# Reshaping a minibinder for an HNH endonuclease motif protein

Our target was the HNH endonuclease signature motif containing protein from Nocardioides oceani.

Target sequence: GSKSELLDLGRRSRLFSGAQRRGLNITQPTCTADGCDWPAPLCHAHHDQPWSHGGTTDLSNARNLCPRHHARIHDPAYETTHLPNGRVAFHMRT

Starting binder: EEEEMMEEIEEYVEDLMEYVKRLFKDPKKFRKFIKMLKRAAKAQKNAEIRRAAKRFIRVLKKNAKKGKIDKKMREIAKEFIKIIRAN

This is the structural model for those sequences.
Amino acid sequence: GSKSELLDLGRRSRLFSGAQRRGLNITQPTCTADGCDWPAPLCHAHHDQPWSHGGTTDLSNARNLCPRHHARIHDPAYETTHLPNGRVAFHMRT
Amino acid sequence: EEEEMMEEIEEYVEDLMEYVKRLFKDPKKFRKFIKMLKRAAKAQKNAEIRRAAKRFIRVLKKNAKKGKIDKKMREIAKEFIKIIRAN
Repeated sequence: GSKSELLDLGRRSRLFSGAQRRGLNITQPTCTADGCDWPAPLCHAHHDQPWSHGGTTDLSNARNLCPRHHARIHDPAYETTHLPNGRVAFHMRT
Repeated sequence: EEEEMMEEIEEYVEDLMEYVKRLFKDPKKFRKFIKMLKRAAKAQKNAEIRRAAKRFIRVLKKNAKKGKIDKKMREIAKEFIKIIRAN
């Protein structure tokens, strides 16, 4: 989709709006971790490119993750692989 | 940190309760959400997660009859989210 979509906030806000979250829940109806089925209302939007590194608060940079995988994506014990289908695979580092 | 983790959990709870308020007004979406929760929970190998999901589903059904969110429902949702996060 376009980066100029009606809901995109760019750098104006670090936090996703309620409308953005509702829109994301339509396009990402479950956690986007590979193999996870937790429905979107249990998920929180994650910035794929971190805010601290210039990431925008746009739907194109948003990823729904359940509490388990939201914790894992920030956990240095796990590595991630972005899959062609848009999901993310988590692998524990050895 | 534990305080930062609890703030994150509270945000999950707040988002979920806002969604549930809307579901109480839409019986078709409510039934769909319950079905999705059951399916996701059944796929879980962890019995603690499955039990937590059952408790949340039970309180969702009870409070749907009232059309309201109460403190007990919010607490059960919070425990459910904690259990998902921890496992």

All structures and binding effects here were computed, and would need experiments to confirm them.

## R39K+I84L

In the starting binder, Arg39 on helix 2 had no lasting partner, while Ile84 on helix 4 rested against the target's Trp38 and Pro67. Swapping in R39K+I84L gave a stronger predicted binder, and both swaps were carried forward. Leu84 kept those contacts, and Lys39 grazed target Asp37. Binder Ala53 also reached target Trp38, and the backbone of binder Asn87 hydrogen-bonded to target Arg68 and Arg72, suggesting a snugger fit.

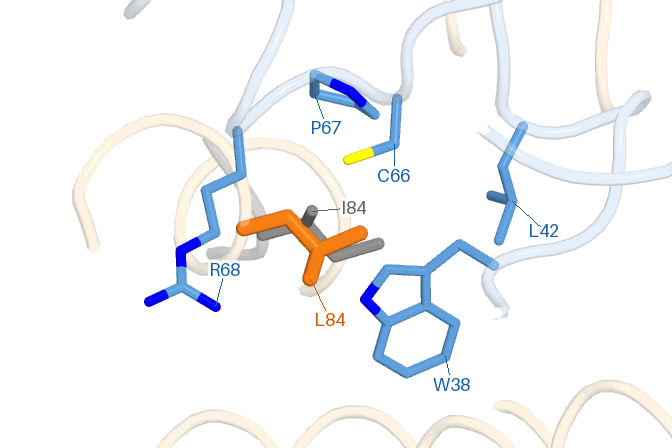
I84L, with the old side chain gray, the new one orange, and target residues including Trp38 and Pro67 blue. Only one of the repeated predictions is pictured each time, with dashes for its possible hydrogen bonds; the text counts only contacts that most of the models share.

## A40I+E79R+R85D

Binder Ala40 sat against target Asp37 and Trp38, binder Arg85 touched target Pro67, and binder Glu79 had no steady partner. With A40I+E79R+R85D in place, the mutant was predicted to fall far below the best design so far. No reliable pose emerged, so contacts could not tell us why.

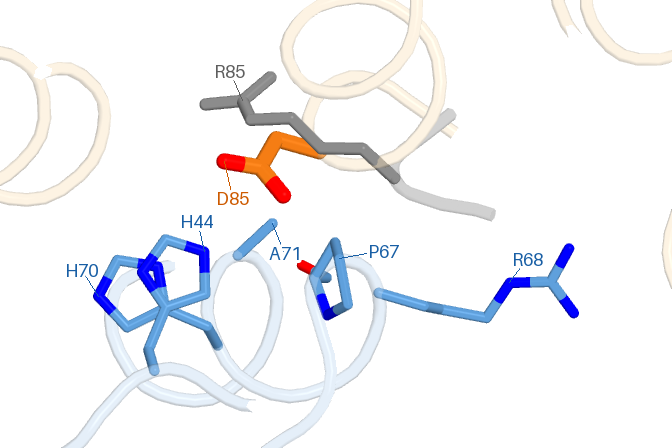
R85D, with target His44, Pro67 and Ala71.

## D15Q+A40M+I49V

Binder Asp15 formed a salt bridge with target Arg21 and a hydrogen bond with His44, while binder Ala40 and Ile49 both touched target Trp38. The predicted verdict on D15Q+A40M+I49V was sharply reduced affinity. In a shifted pose, Gln15 merely leaned on Arg21, Met40 stayed on Trp38, and Val49 lost contact. The missing charge and altered packing may both have mattered.

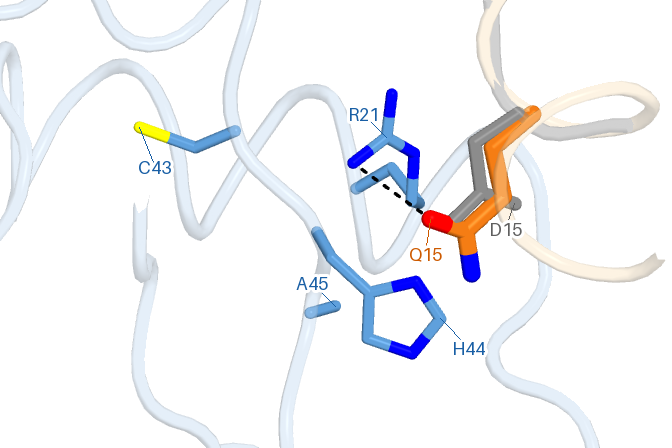
D15Q near target Arg21 and His44, with the old binder overlaid on the new pose.

## Y12R+Y19F

On the binder's helix 1, Tyr12 lay across target Leu42, Cys43, His44 and Pro67, and binder Tyr19 met target Pro41. Swapping in Y12R+Y19F left a much weaker predicted binder. Phe19 held on to Pro41, but Arg12 lay against target Arg21. Trading broad aromatic packing for two neighboring positive charges was probably costly in this setting.

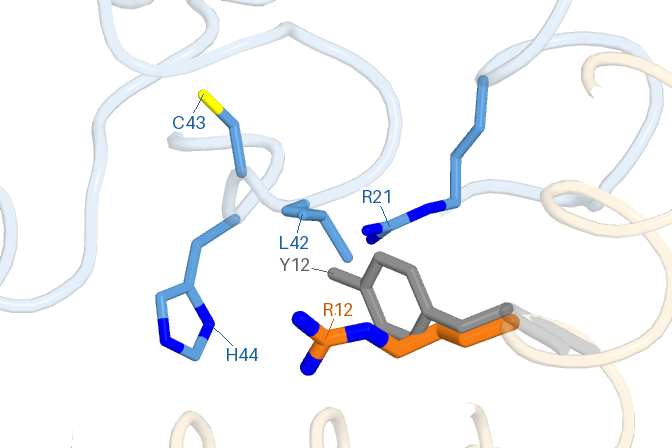
Y12R near target Arg21 and Leu42, with the old binder overlaid on the new pose.

## Y12R+R85E+N87Q

This mutant changed binder Tyr12 on the target's Leu42 patch, Arg85 beside target Pro67, and Asn87, whose backbone bonded to target Arg68 and Arg72. With Y12R+R85E+N87Q, it was predicted to underperform the best design so far. The binder moved, and Arg12, still near target Arg21, hydrogen-bonded to the backbone of target Pro41 and Cys43. Glu85 and Gln87 only skimmed the surface, so losses at the binder's tail may have outweighed those bonds.

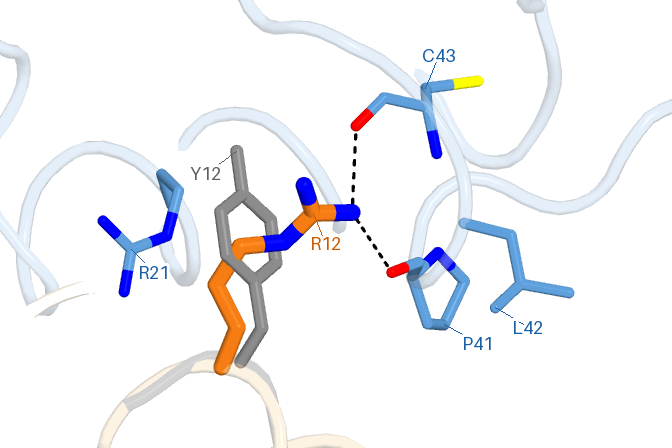
Y12R near target Arg21, Pro41 and Cys43, with the old binder overlaid on the new pose.

## Y12V+L37F+K39H

Binder Tyr12 covered the target's Leu42 patch, Leu37 touched target Trp38 and Pro39, and Lys39 grazed target Asp37. The prediction classed Y12V+L37F+K39H as affinity-reducing. Phe37 met Trp38 and Leu42, and His39 hydrogen-bonded to Asp37, but Val12 reached only target Leu42 and His44. Valine may have been too small to replace the ring.

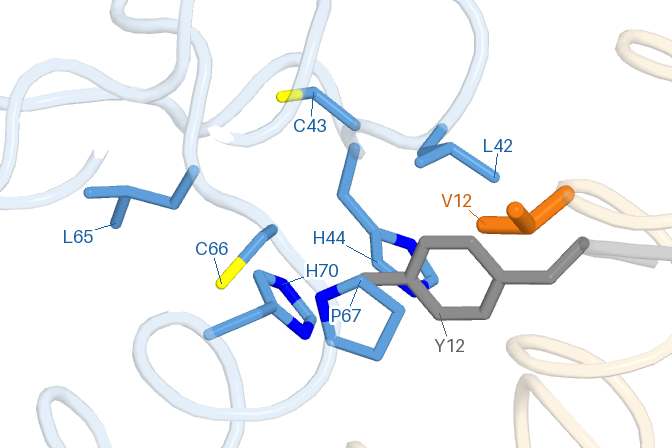
Y12V, with target Leu42, His44 and Pro67.

## Y12S+L84I

Binder Tyr12 and Leu84 shared target Pro67, with the leucine also touching target Trp38. Swapping in Y12S+L84I weakened predicted binding. The pose changed, leaving Ser12 on target Pro41 and Ile84 on target Leu42, His44 and Pro67. Again, the lost aromatic surface was a plausible cause, though it was not tested alone.

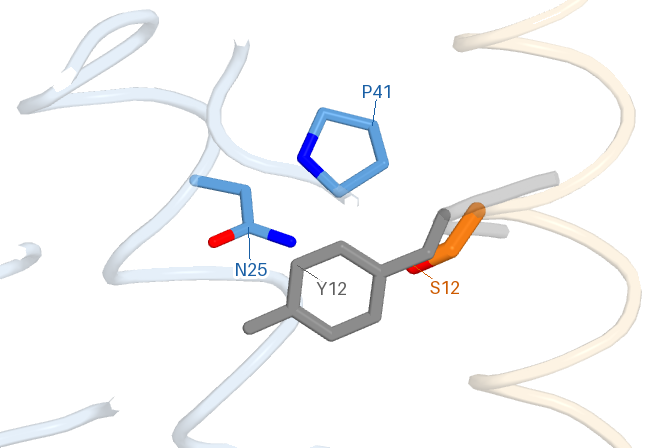
Y12S near target Asn25 and Pro41, with the old binder overlaid on the new pose.

## E11S+A41F

Binder Glu11 only brushed target His44, as binder Ala41 did target Trp38. With E11S+A41F in place, modelled binding fell far short of the best design so far. Ser11 had no steady partner, Phe41 still hardly reached Trp38, and binder Ala53 slipped off that ring. These small changes did not explain so large a drop.

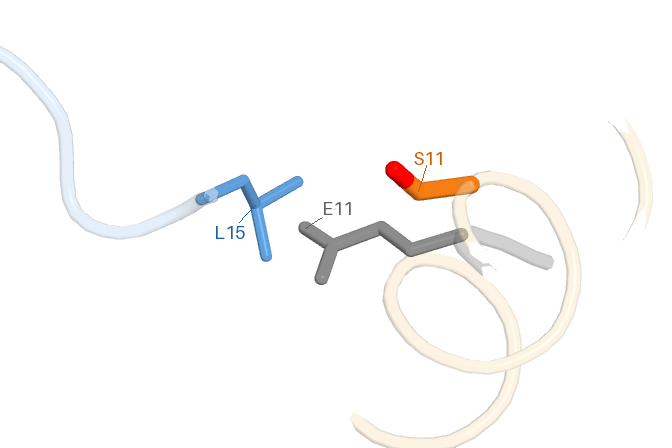
E11S and target Leu15, with the old binder overlaid on the new pose.

## Y12R+D15V+Y19F

Back on helix 1, binder Tyr12 covered the target's Leu42 patch, Asp15 bonded to target Arg21 and His44, and Tyr19 touched target Pro41. Y12R+D15V+Y19F was predicted to enhance affinity, and all three swaps were kept.

The binder settled into a new pose. Arg12 lay along Arg21 and hydrogen-bonded to the backbone of target Cys43, Val15 nestled against target Gly18 and Arg22, and Phe19 retained Pro41. Binder Glu8 now formed a salt bridge with Arg21.

Recall that Y12R+Y19F had fared far worse on the same parent, so D15V made the difference in this combination. A small nonpolar side chain probably let helix 1 sit against the target's helix, where glycine left room.

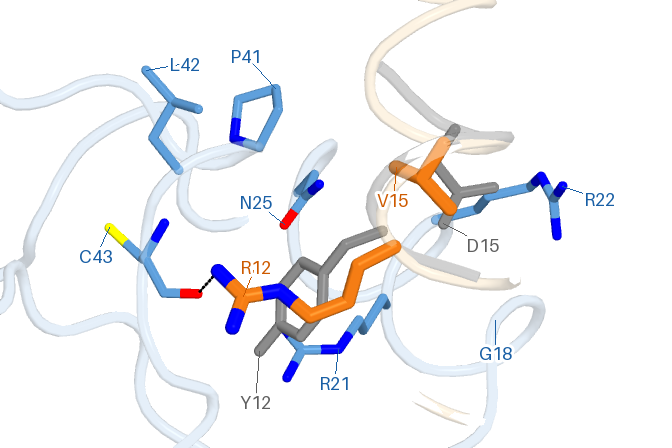
Y12R+D15V near target Gly18, Arg21, Arg22 and Cys43, with the old binder overlaid on the new pose.

## M36Q+A40L

Binder Met36 now touched target Asp37 and Pro39, and binder Ala40 faced target Trp38. Swapping in M36Q+A40L produced a weaker predicted binder. Gln36 moved onto Trp38 and Leu40 onto target Pro67, and binder Glu8 lost its salt bridge as the pose shifted. Extra bulk at position 40 may have displaced the binder.

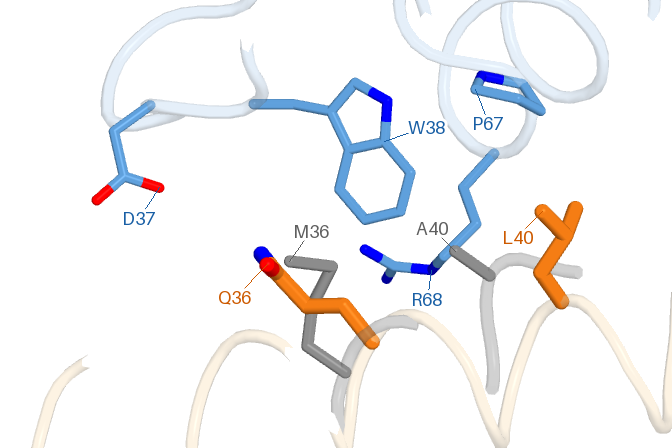
M36Q+A40L near target Trp38 and Pro67, with the old binder overlaid on the new pose.

## E4D+I49V

Binder Glu4 rested on target Leu15, and Ile49, on the binder's helix 3, spanned target Trp38 and Pro67. With E4D+I49V, the mutant was predicted to roughly match the best design so far, and was not kept. Asp4 scarcely reached Leu15, and Val49 held only Pro67. Apparently this much trimming was tolerable.

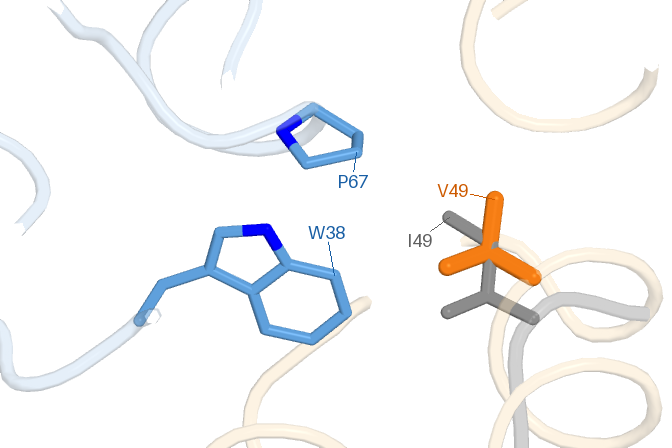
I49V, with target Trp38 and Pro67.

## E11I+V59Q

Binder Glu11 touched target Ser17 and Gly18, hydrogen-bonding to the latter's backbone, while binder Val59 had no steady target contact. E11I+V59Q came out as affinity-enhancing in the prediction and was carried forward. Ile11 only brushed the target, and Gln59 stayed clear. However, binder Glu4 gained a salt bridge to target Arg14, Glu7 reached target Leu15, and Arg12 added a bond to the backbone of target Leu42. The benefit may have been indirect, through better seating of helix 1.

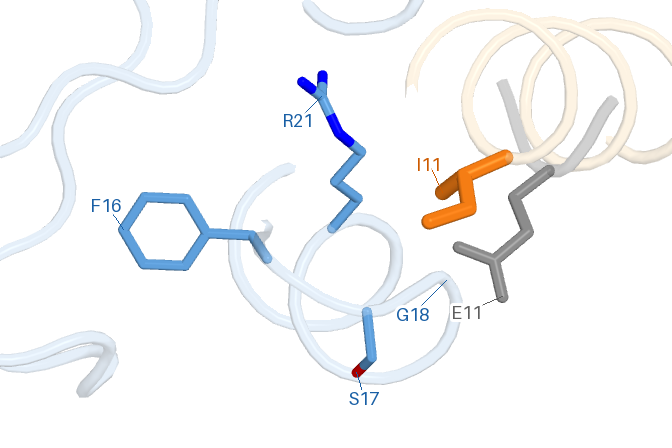
E11I, with target Phe16, Ser17, Gly18 and Arg21.

## K45M+L84A

Lys45, in a binder loop, lay against the target's similarly charged Arg68. Binder Leu84 touched target Trp38, Leu42 and Pro67, and its backbone bonded to target His44. Swapping in K45M+L84A left predicted binding about equal, and neither swap was kept. Met45 stayed on Arg68, Ala84 just grazed Pro67, and binder Phe80 reached Trp38. Relief of charge repulsion may have offset the lost packing.

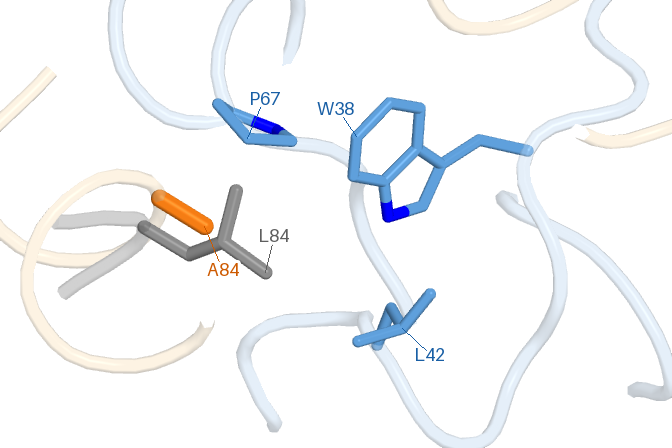
L84A, with target Trp38, Leu42 and Pro67.

## E4Q+E18A

Binder Glu4 and Glu18 formed salt bridges with target Arg14 and Arg22, respectively. With E4Q+E18A in place, computed binding was about level with the best design so far, which stayed unchanged. Both bridges faded to glancing contacts. Perhaps they added little, as often happens when water competes for charged groups.

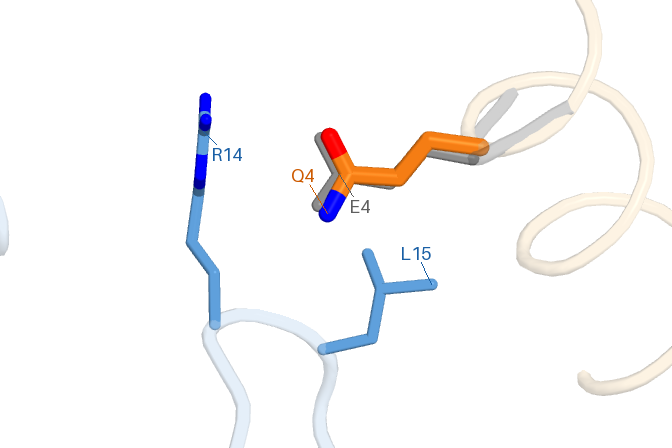
E4Q, with target Arg14 and Leu15.

## I49A+I81L+L84P

Binder Ile49 and Leu84 both pressed on target Trp38 and Pro67, while binder Ile81 grazed target Leu42. I49A+I81L+L84P was predicted to reduce affinity. Leu81 settled on Leu42, but Ala49 lost contact, Pro84 hardly reached Pro67, and binder Leu37 left Trp38 and Leu42. The hydrophobic cluster probably thinned too far, and proline may have strained helix 4.

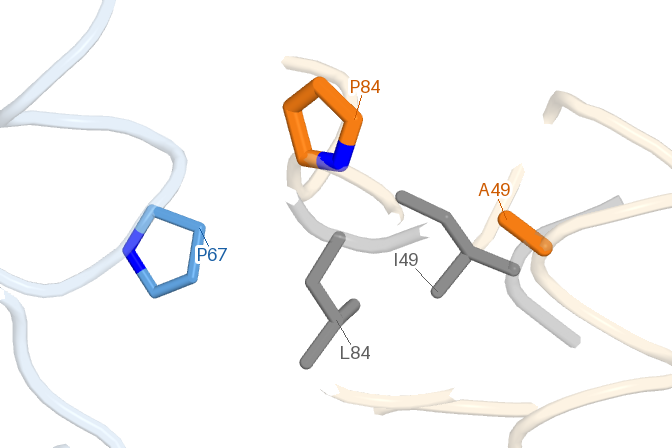
I49A+L84P near target Pro67, with the old binder overlaid on the new pose.

## E4D+V15Q+L84R

Binder Glu4 paired with target Arg14, Val15 sat on target Gly18 and Arg22, and Leu84 covered target Trp38, Leu42 and Pro67. Swapping in E4D+V15Q+L84R made predicted binding much weaker. Asp4 lost the salt bridge, Gln15 hydrogen-bonded to target Asn25, and Arg84 to the backbone of Leu42. These polar bonds seemed a poor exchange for nonpolar packing.

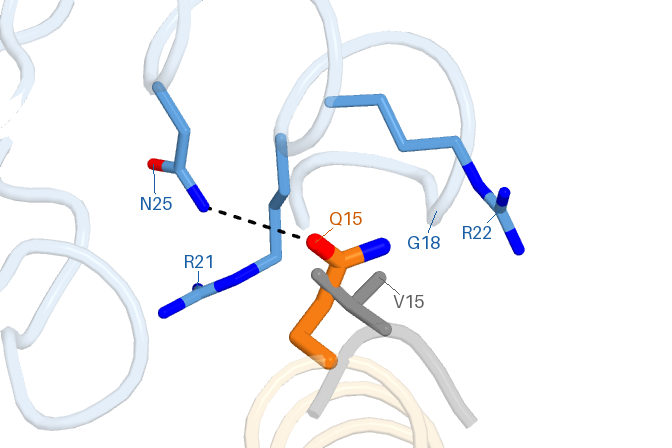
V15Q, with target Gly18, Arg22 and Asn25.

## I11R+L16I

Binder Ile11 skimmed the target around Ser17, and binder Leu16 touched target Leu42. With I11R+L16I, the mutant was predicted to trail the best design so far by a wide margin. Arg11 rested on Ser17, and Ile16 on target Pro41 and Leu42, but binder Glu7 lost target Leu15 and binder Arg12 lost its bond to Leu42. Another positive charge near the target's arginines may have unsettled helix 1.

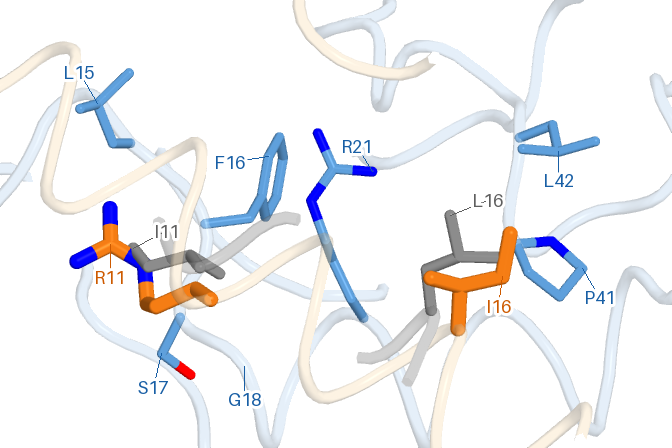
I11R+L16I, with target Ser17, Arg21, Pro41 and Leu42.

## Q44S+I49V

Binder Gln44 touched target Trp38 and Cys66 and hydrogen-bonded to the backbone of target Arg68, while binder Ile49 spanned target Trp38 and Pro67. The computed verdict on Q44S+I49V was reduced affinity. Ser44 lost contact, Val49 only brushed Trp38, and binder Ala43 and Lys45 let go of Arg68. Serine's short reach was the likelier cause, since I49V had been tolerated earlier, although in a different background.

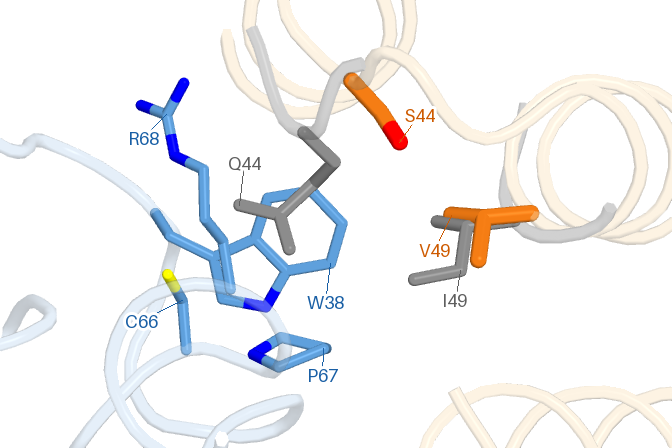
Q44S+I49V, with target Trp38, Cys66, Pro67 and Arg68.

## What this target wanted from a binder

The best design overall carried E11I+Y12R+D15V+Y19F+R39K+V59Q+I84L. It was predicted to bind far better than the start, with a confidently modelled interface.

Final binder: EEEEMMEEIEIRVEVLMEFVKRLFKDPKKFRKFIKMLKKAAKAQKNAEIRRAAKRFIRQLKKNAKKGKIDKKMREIAKEFIKILRAN

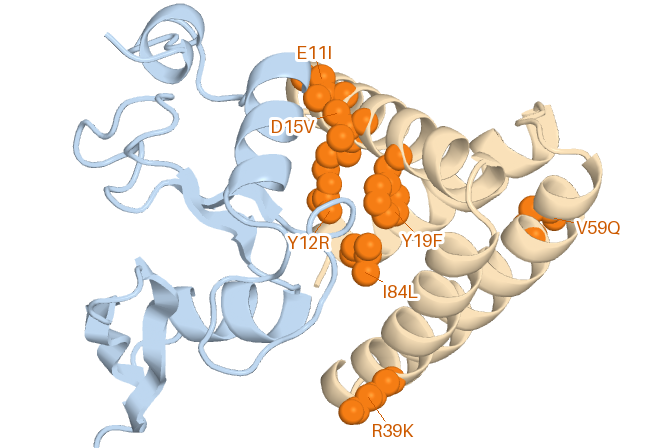
The final complex, with the target pale blue, the binder pale orange, and side chains that differ from the start as orange spheres.

So what did the predictions favor? First, nonpolar cover for the target's Trp38, Pro39, Pro41, Leu42 and Pro67, supplied by binder Leu16, Phe19, Phe33, Leu37, Ile49, Phe80 and Leu84. Beside these, they favored a small binder residue at 40 and a glutamine at 44 that reached the target's backbone.

Second, they favored a helix 1 whose residues suited one another. Binder Arg12, bonding to target backbone, paid off only alongside the compact Val15. While Asp15 remained, every mutant lacking Tyr12 did worse. Binder glutamates faced the target's arginines, although those at 4 and 18 appeared dispensable.

The predictions disfavored mutants with bulk at binder position 40, glutamine at 15, serine at 44, arginine at 11, or arginine or proline at 84. Each of those swaps came with others, so take them as cautions whose individual effects remained untested.